# Antibody edits against a bacterial plasmid stabilization protein

The surface this antibody covers combines strands and helices, with charged side chains set among hydrophobic ones. It belongs to a protein of a bacterial plasmid stabilization system.

Target sequence: MRIEIKASFVKDLKTVPKDFREKITTVICTMEQASNLSNLTGIKKLKGYQNFYRIQVGAYRLGFVLEENTIVLVRFLHRKEIYRFFP

Starting antibody Fv: VH: EVQLVESGGGLVKPGGSLRLSCAASGFTFSSYYMHWVRQTPEKRLEWVATIYSDGSSTYFPDSVKGRFTISRDNAKNSLYLQMNSLRAEDTAVYYCARGEMLFGLVILRVMDVWGQGTTVTVSS VL: DIVMTQTPLSLSVTPGQPASISCKSSQRDRYPNVWVEVNWYLQKPGQSPQLLIYYADDRFSGVPDRFSGSGSGTDFTLKISRVEAEDVGVYYCMQGSDYPFTFGGGTKVEIK

This is the structural model for those sequences.
């Protein structure tokens, strides 16, 4: 699947510990190689929203949107914070 | 040193065709998104095309969609813009530009390196 | 399409004085709590554009710290704390939030 990013994701990464930046890099590689969302582990669709999802990455959550065959990375925040800012 | 060098510009009549090339050096070309951006005689900047690092996806504004094709040859470190059905409004300096990468994997929607440009003039 | 409106059209600055350039987008990003992806470029006379600021406020590598960006929503600003002779040229903002990517009309900065 194609991967695109929002500036908010890049800003979030600046505050994330190094080991989680390495983990998110692996997750992004897996997403790029996947043919659809069913190939991704730890995924959850956000209730009440169309095409809004998150993936669990340890204590962090990757918030993204699926548009056609493109994954748009929006947020990467601690589980205690993400649902205040995503969607 | 990272370098992008455009070539293939020239004078062409309306309705004609032209192919631009961009030679890349000093970086792993196959890892980067590439863009074409043009600067009109009025000095306005206009995005023209984007191509994914593997060539799998391309993007164009409506003004050139269907007339322009972007391609790349990662083995030759080369980017191309095929321009067909040229119009007077396509007259510009054409730049190739590199999309910046974060962590070597995440594409940033920024253009961190630009070539010197090649001039295309579409005139009768 | 997102329209980027720059003001002023031109700026004439005494060396050592500050300069400020405004860029306004016609729309917010369509996703809540997402930054409009505004980048700033400088085109010096006879040169191609060069990246100064990306994602509103991040200074590109090698760019002097007298350049700073700020903004949110639809309103963005590039500031030069003390203008130097080498800062002469045309400044462009660009949005990368949605296709097609669009540029502002440019702001010409000159030294008095």
């Amino acid at each position: 699947m194609r991967i695109e990013i929002k500036a908010s994701f890049v800003k979030d990464l600046k505050t994330v510990p190094k080991d989680f930046r390495e983990k998110i890099t692996t997750v992004i590689c897996t997403m790029e190689q996947a043919s659809n969302l069913s190939n991704l582990t730890g995924i959850k669709k956000l209730k009440g929203y169309q095409n809004f999802y998150r993936i669990q990455v340890g204590a962090y959550r990757l918030g993204f949107v699926l548009e056609e065959n493109t994954i748009v990375l929006v947020r990467f925040l601690h589980r205690k914070e993400i649902y205040r800012f995503f969607p | 040193e990272v370098q992008l060098v455009e070539s293939g510009g020239g004078l062409v009549k309306p309705g004609g065709s032209l192919r631009l090339s961009c030679a890349a050096s000093g970086f792993t070309f196959s890892s980067y998104y590439m863009h074409w951006v043009r600067q009109t005689p009025e000095k306005r900047l206009e995005w023209v095309a984007t191509i994914y690092s593997d060539g799998s996806s391309t993007y164009f504004p409506d003004s050139v969609k269907g007339r322009f094709t972007i391609s790349r040859d990662n083995a030759k470190n080369s980017l191309y813009l095929q321009m067909n059905s040229l119009r007077a409004e396509d007259t510009a300096v054409y730049y190739c530009a590199r999309g910046e990468m974060l962590f070597g994997l995440v594409i940033l929607r920024v253009m961190d390196v630009w070539g010197q440009g090649t001039t295309v003039t579409v005139s009768s | 399409d997102i329209v980027m409106t720059q003001t002023p059209l031109s700026l004439s600055v005494t060396p050592g004085q500050p300069a400020s350039i405004s860029c306004k987008s016609s729309q917010r990003d369509r996703y809540p709590n997402v930054w409009v992806e505004v980048n700033w470029y400088l085109q010096k006379p006879g040169q191609s554009p060069q990246l100064l600021i990306y994602y509103a406020d991040d200074r590109f590598s090698g760019v002097p710290d007298r350049f700073s960006g700020s903004g949110s929503g639809t309103d963005f600003t590039l500031k030069i704390s003390r203008v130097e002779a080498e800062d002469v040229g045309v400044y462009y903002c660009m949005q990368g939030s949605d296709y097609p990517f669009t540029f502002g009309g440019g702001t010409k900065v000159e030294i008095k």

All structures are predicted, and every binding outcome is computed from their interfaces rather than measured. Binder residues are marked VH or VL and numbered sequentially along each chain; unmarked residues are the target's. Each design is built on and compared with the running best, initially the starting antibody. Edits carry forward only where stated.

## Design 1

Problem: VL Y99, in CDR-L3, has no consistent target contact. What does Y to F at position 99 do?

Solution: Predicted affinity is about the same, so the start remains the running best. Phenylalanine makes no lasting contact either, suggesting that the hydroxyl matters little.

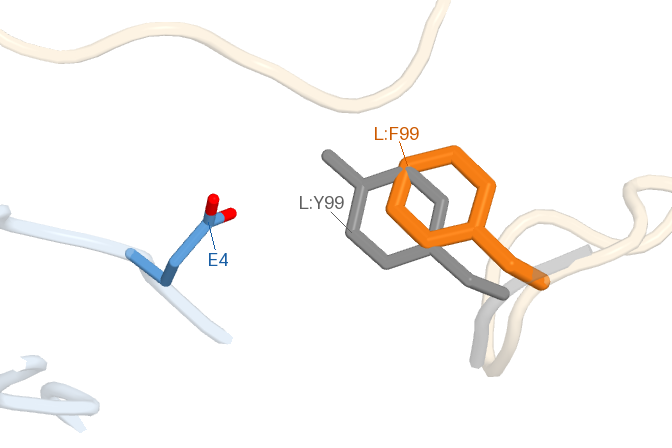
VL Y to F at position 99, with the old side chain gray, the new one orange and target E4 blue. Only one of the repeated predictions is pictured each time, with dashes for its possible hydrogen bonds; some don't hold up in repeat predictions, and the text doesn't count them.

## Design 2

Problem: VH F103, in CDR-H3, rests against L13 and R21. How does F to D at position 103 fare?

Solution: Predicted binding is essentially unchanged, and the edit is not kept. Aspartate only grazes R21, and the contacts do not explain why losing the ring is tolerated.

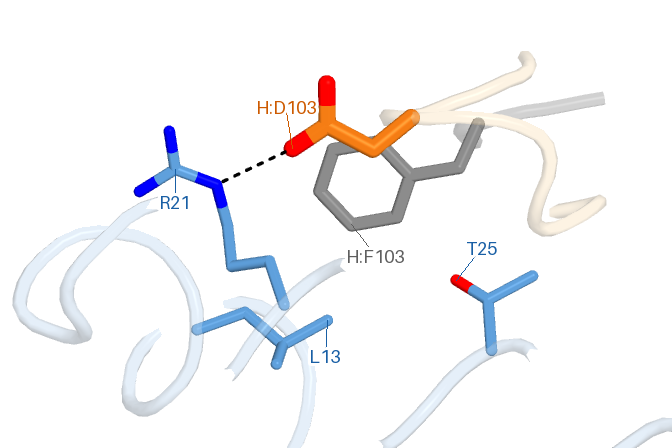
VH F to D at position 103, with target L13, R21 and T25.

## Design 3

Problem: VH S53 (CDR-H2) has no stable contact, while VL D57 (CDR-L2) forms a salt bridge with K11. What follows from VH S to H at position 53 plus VL D to Q at position 57?

Solution: The pair is predicted to boost binding, and both edits enter the running best. Histidine brushes E32 and glutamine brushes K11. Elsewhere, VH F103 gains packing with K14 and VH L105 with I28, though VH Y52 loses its hydrogen bond to E4. Resettling of CDR-H3 may help, but neither edit can be credited alone.

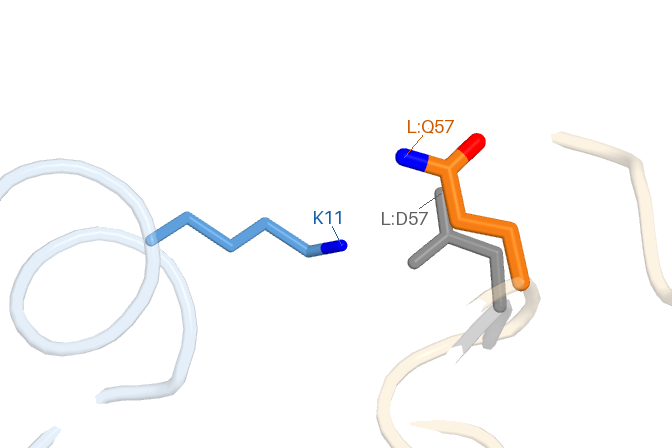
VL D to Q at position 57, with target K11.

## Design 4

Problem: The backbone of VL S97, in CDR-L3, hydrogen-bonds to K6. What happens with S to W at position 97?

Solution: Predicted affinity is far lower. The antibody can no longer be placed reliably, perhaps because the bulky indole crowds the space around K6.

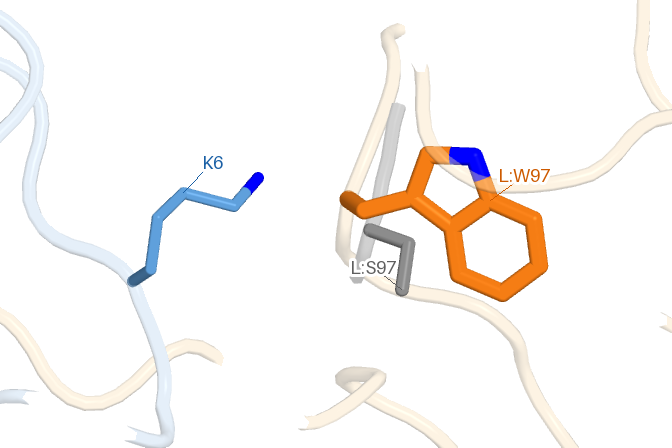
VL S to W at position 97, with target K6.

## Design 5

Problem: VL E37, in CDR-L1, lies against K6 and A7, forming a salt bridge with K6 and a hydrogen bond to the A7 backbone. What is the effect of E to L at position 37?

Solution: This design is expected to be a much weaker binder, and its binding mode is uncertain. Leucine's side chain offers neither charge nor hydrogen bonding, which probably accounts for the loss.

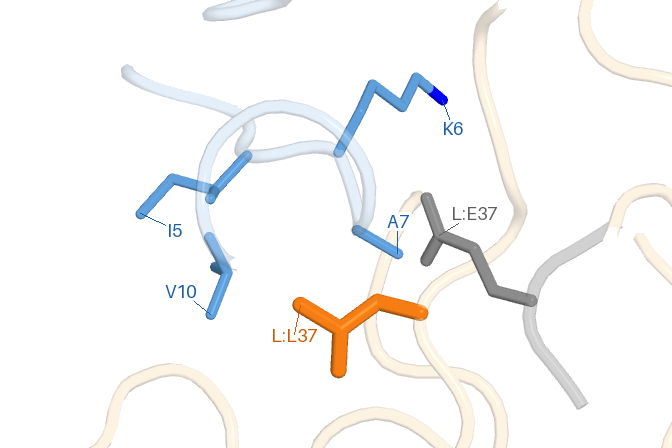
VL E to L at position 37, with target I5, K6, A7 and V10.

## Design 6

Problem: Neighboring VL V36 makes no regular contact with the target. How does V to P at position 36 compare?

Solution: Predicted affinity is higher, and the edit joins the running best. Proline only skims A7, but new packing appears in CDR-H3: VH L105 with F9, VH I107 with I5 and VH L108 with E4. VL V34 and VL S97 lose contacts with K6. Proline restricts the backbone, so the benefit may come through loop shape.

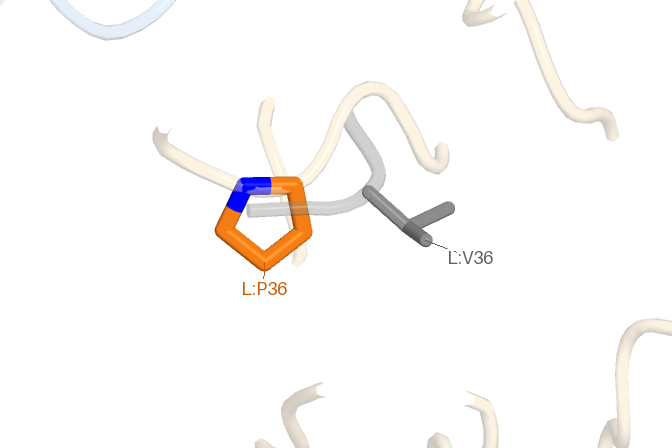
VL V to P at position 36, with no target residue close enough to draw.

## Design 7

Problem: VL N33, in CDR-L1, sits against F85 and P87, hydrogen-bonds to the P87 backbone and bonds to R75 through its own backbone. What does N to S at position 33 do?

Solution: The edit is predicted to diminish binding. Serine keeps those hydrogen bonds and also bonds to the F85 backbone, but the packing disappears. Asparagine probably fills this spot better.

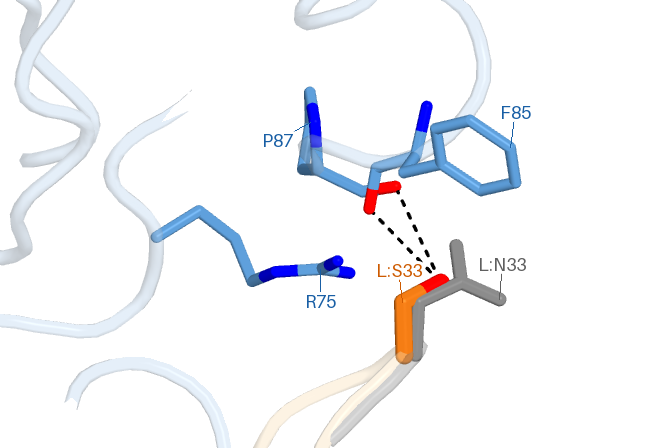
VL N to S at position 33, with target R75, F85 and P87.

## Design 8

Problem: VL E37 engages the K6 charge and the A7 backbone. What follows from E to Q at position 37?

Solution: A far weaker binder is expected, and no dependable model of the complex emerges. Glutamine has similar size and can hydrogen-bond, so the missing negative charge is the likely cause.

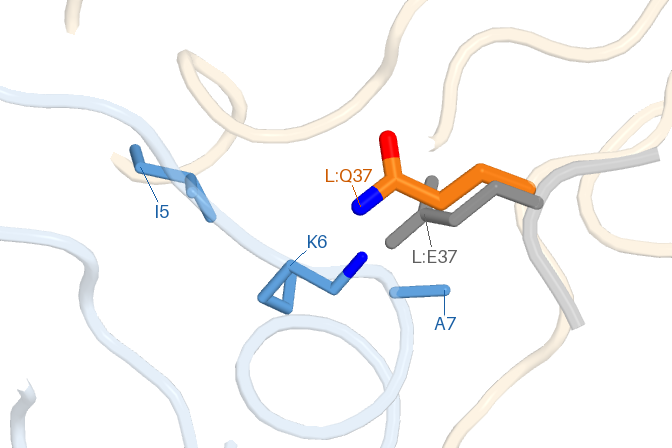
VL E to Q at position 37, overlaid on the earlier design's pose, with target I5, K6 and A7.

## Design 9

Problem: VL D29, in CDR-L1, also forms a salt bridge with K6. How does D to I at position 29 fare?

Solution: Predicted affinity is much lower. The new contacts cannot be established, but a hydrocarbon side chain presumably leaves the lysine's charge less well compensated.

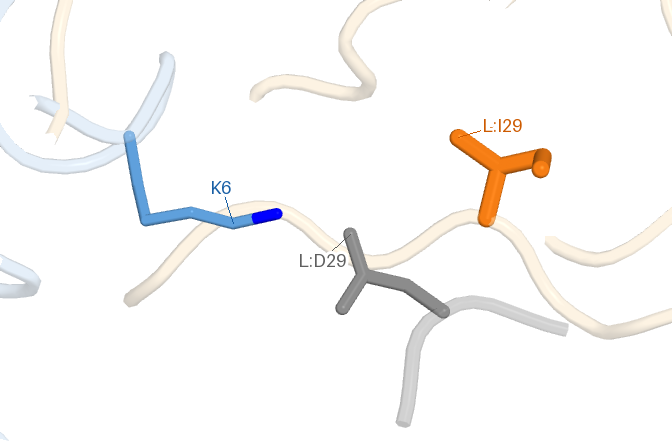
VL D to I at position 29, overlaid on the earlier design's pose, with target K6.

## Design 10

Problem: In CDR-L2, VL Y55 covers A7, V10 and K11, while VL D58 forms salt bridges with K11 and K14. What happens with Y to R at position 55 plus D to F at position 58?

Solution: Together they are predicted to diminish binding sharply, and the antibody's placement becomes unreliable. A more positive loop may repel the lysines, although the effects of the edits cannot be separated.

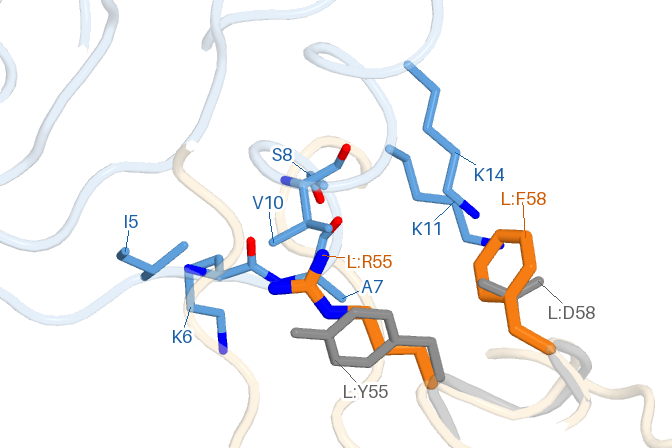
VL Y to R at position 55 and D to F at position 58, overlaid on the earlier design's pose, with target residues including A7, V10, K11 and K14.

## Design 11

Problem: VL V34 lightly contacts S8 and V74, and VL E37 meets K6 and A7. What do V to L at position 34 and E to D at position 37 do together?

Solution: Predicted affinity is far lower, with no trustworthy bound arrangement. Aspartate keeps the charge but may be too short to reach both K6 and the A7 backbone. The larger leucine could also be responsible.

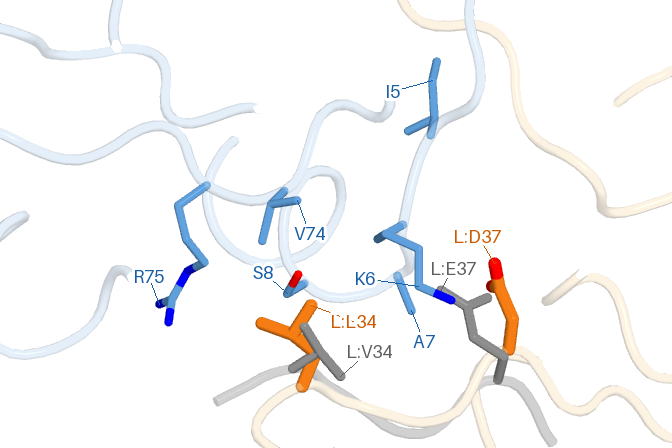
VL V to L at position 34 and E to D at position 37, with target residues including K6, A7, S8 and V74.

## Design 12

Problem: VL D58 pairs with K11 and K14 on a target helix. What is the effect of D to S at position 58?

Solution: This edit is predicted to diminish binding greatly. Serine scarcely reaches K14 and the salt bridges are gone, suggesting that these lysines need an acidic partner here.

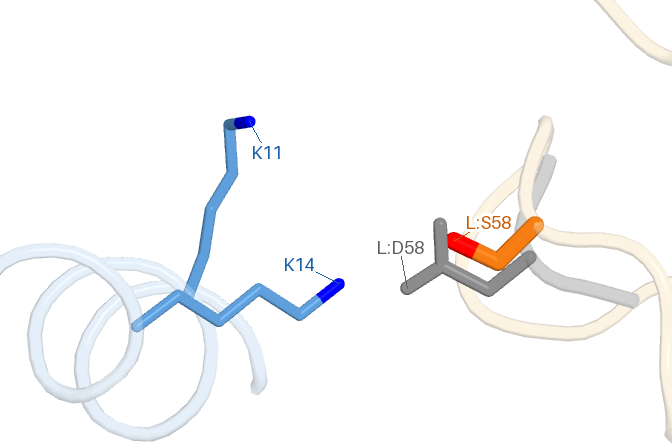
VL D to S at position 58, with target K11 and K14.

## Design 13

Problem: VH Y52 (CDR-H2) leans on R2, and VH L105 (CDR-H3) on I5 and F9. How does Y to D at position 52 with L to T at position 105 compare?

Solution: The result is expected to be a much weaker binder. Neither new residue holds a contact, and VH L102 and VH F103 lose their packing with V10. Smaller, more polar side chains probably cover this surface poorly, though either edit could dominate.

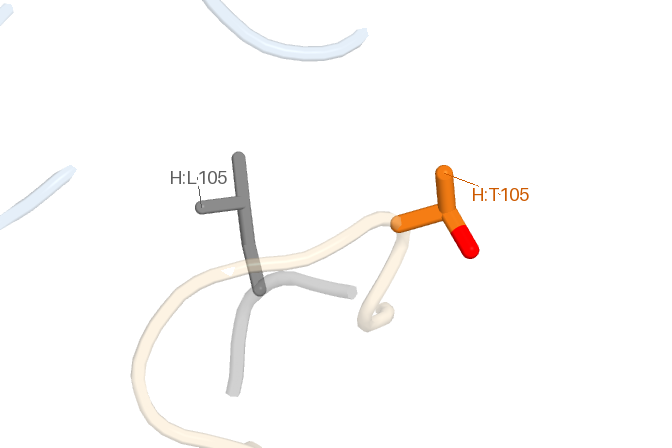
VH L to T at position 105, with the old binder overlaid on the new pose and no target residue close enough to draw.

## Design 14

Problem: VL E37 makes both packing and polar contacts with K6 and A7. What does E to I at position 37 do?

Solution: Predicted affinity is much lower. Isoleucine nestles against I5, K6 and A7 without the salt bridge or hydrogen bond. The antibody shifts, taking VH Y52 from R2 to E32. Packing alone apparently cannot replace the carboxylate.

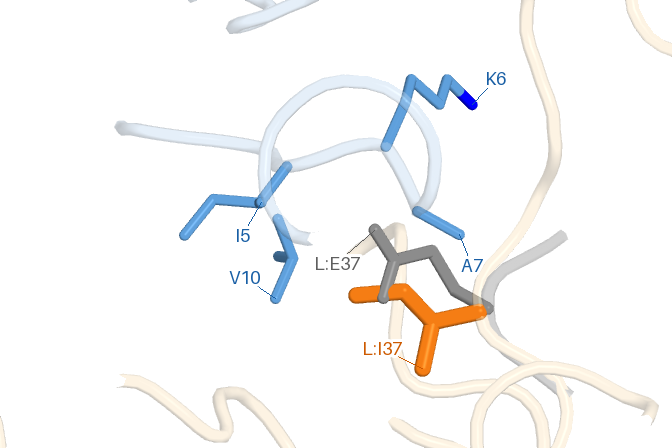
VL E to I at position 37, with the old binder overlaid on the new pose and target I5, K6, A7 and V10.

## Design 15

Problem: VL W35, in CDR-L1, lies across A7, S8 and K11, and its backbone hydrogen-bonds to S8. What follows from W to E at position 35?

Solution: A weaker binder is expected. Glutamate touches the same residues and forms a salt bridge with K11, but VL D58 loses its own bridge to K11, and the S8 hydrogen bond disappears. The edit may give up a broad ring merely to swap the lysine's partner.

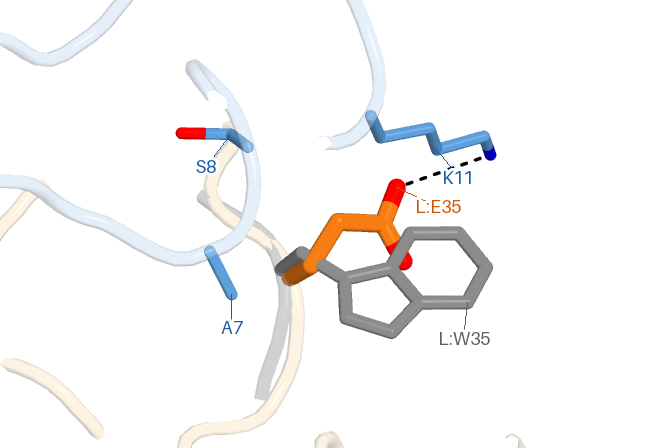
VL W to E at position 35, with target A7, S8 and K11.

## Design 16

Problem: VH V106, in CDR-H3, makes only glancing contact with I5. How does V to P at position 106 fare?

Solution: The edit is predicted to boost binding greatly and joins the running best. Proline touches I5 just as lightly, and VH L105 loses its packing with F9, so the contacts do not explain the gain. Proline may stiffen the loop in a suitable shape.

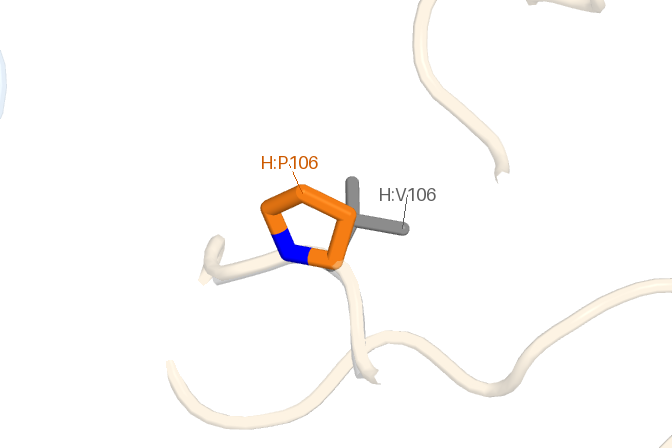
VH V to P at position 106, with no target residue close enough to draw.

## What the target wants from a binder

Design 16 is the overall best, with a confidently modelled interface and far higher predicted affinity than the start. It carries VH S to H at position 53, VH V to P at position 106, VL V to P at position 36 and VL D to Q at position 57.

Final sequence: VH: EVQLVESGGGLVKPGGSLRLSCAASGFTFSSYYMHWVRQTPEKRLEWVATIYHDGSSTYFPDSVKGRFTISRDNAKNSLYLQMNSLRAEDTAVYYCARGEMLFGLPILRVMDVWGQGTTVTVSS VL: DIVMTQTPLSLSVTPGQPASISCKSSQRDRYPNVWPEVNWYLQKPGQSPQLLIYYAQDRFSGVPDRFSGSGSGTDFTLKISRVEAEDVGVYYCMQGSDYPFTFGGGTKVEIK

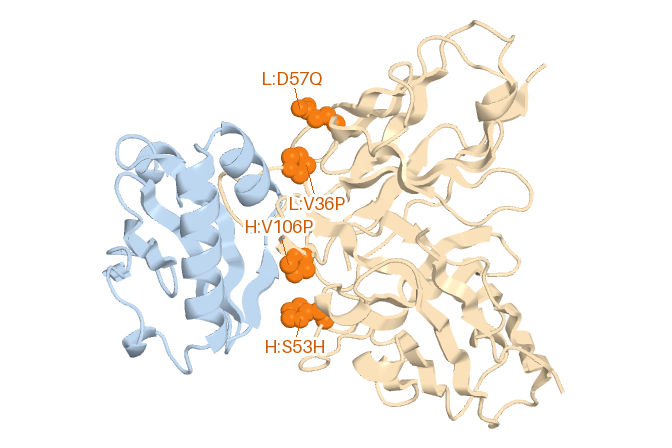
The final complex, with the target pale blue, the binder pale orange and side chains that differ from the start as orange spheres.

The predictions favor well-placed acids facing the target's lysines: VL D29 and VL E37 at K6, and VL D58 at K11 and K14. Glutamate is preferred over everything tried at VL position 37, though aspartate appears only in a paired edit. Not every salt bridge is needed, as that of VL D57 is lost in an improved design.

They also favor broad packing from VL W35, asparagine at VL position 33 and a small residue at VL position 97. Paired edits tentatively support the aromatic VL Y55 and VH Y52 and the hydrophobic VH L105, whereas VH F103 tolerates aspartate in the starting antibody. Proline is favored at VL position 36 and VH position 106, probably for loop shape.

For predicted binding, the edits to avoid are those that neutralize the key acids, add bulk at VL position 97 beside K6, or trade the VL W35 ring for another negative charge.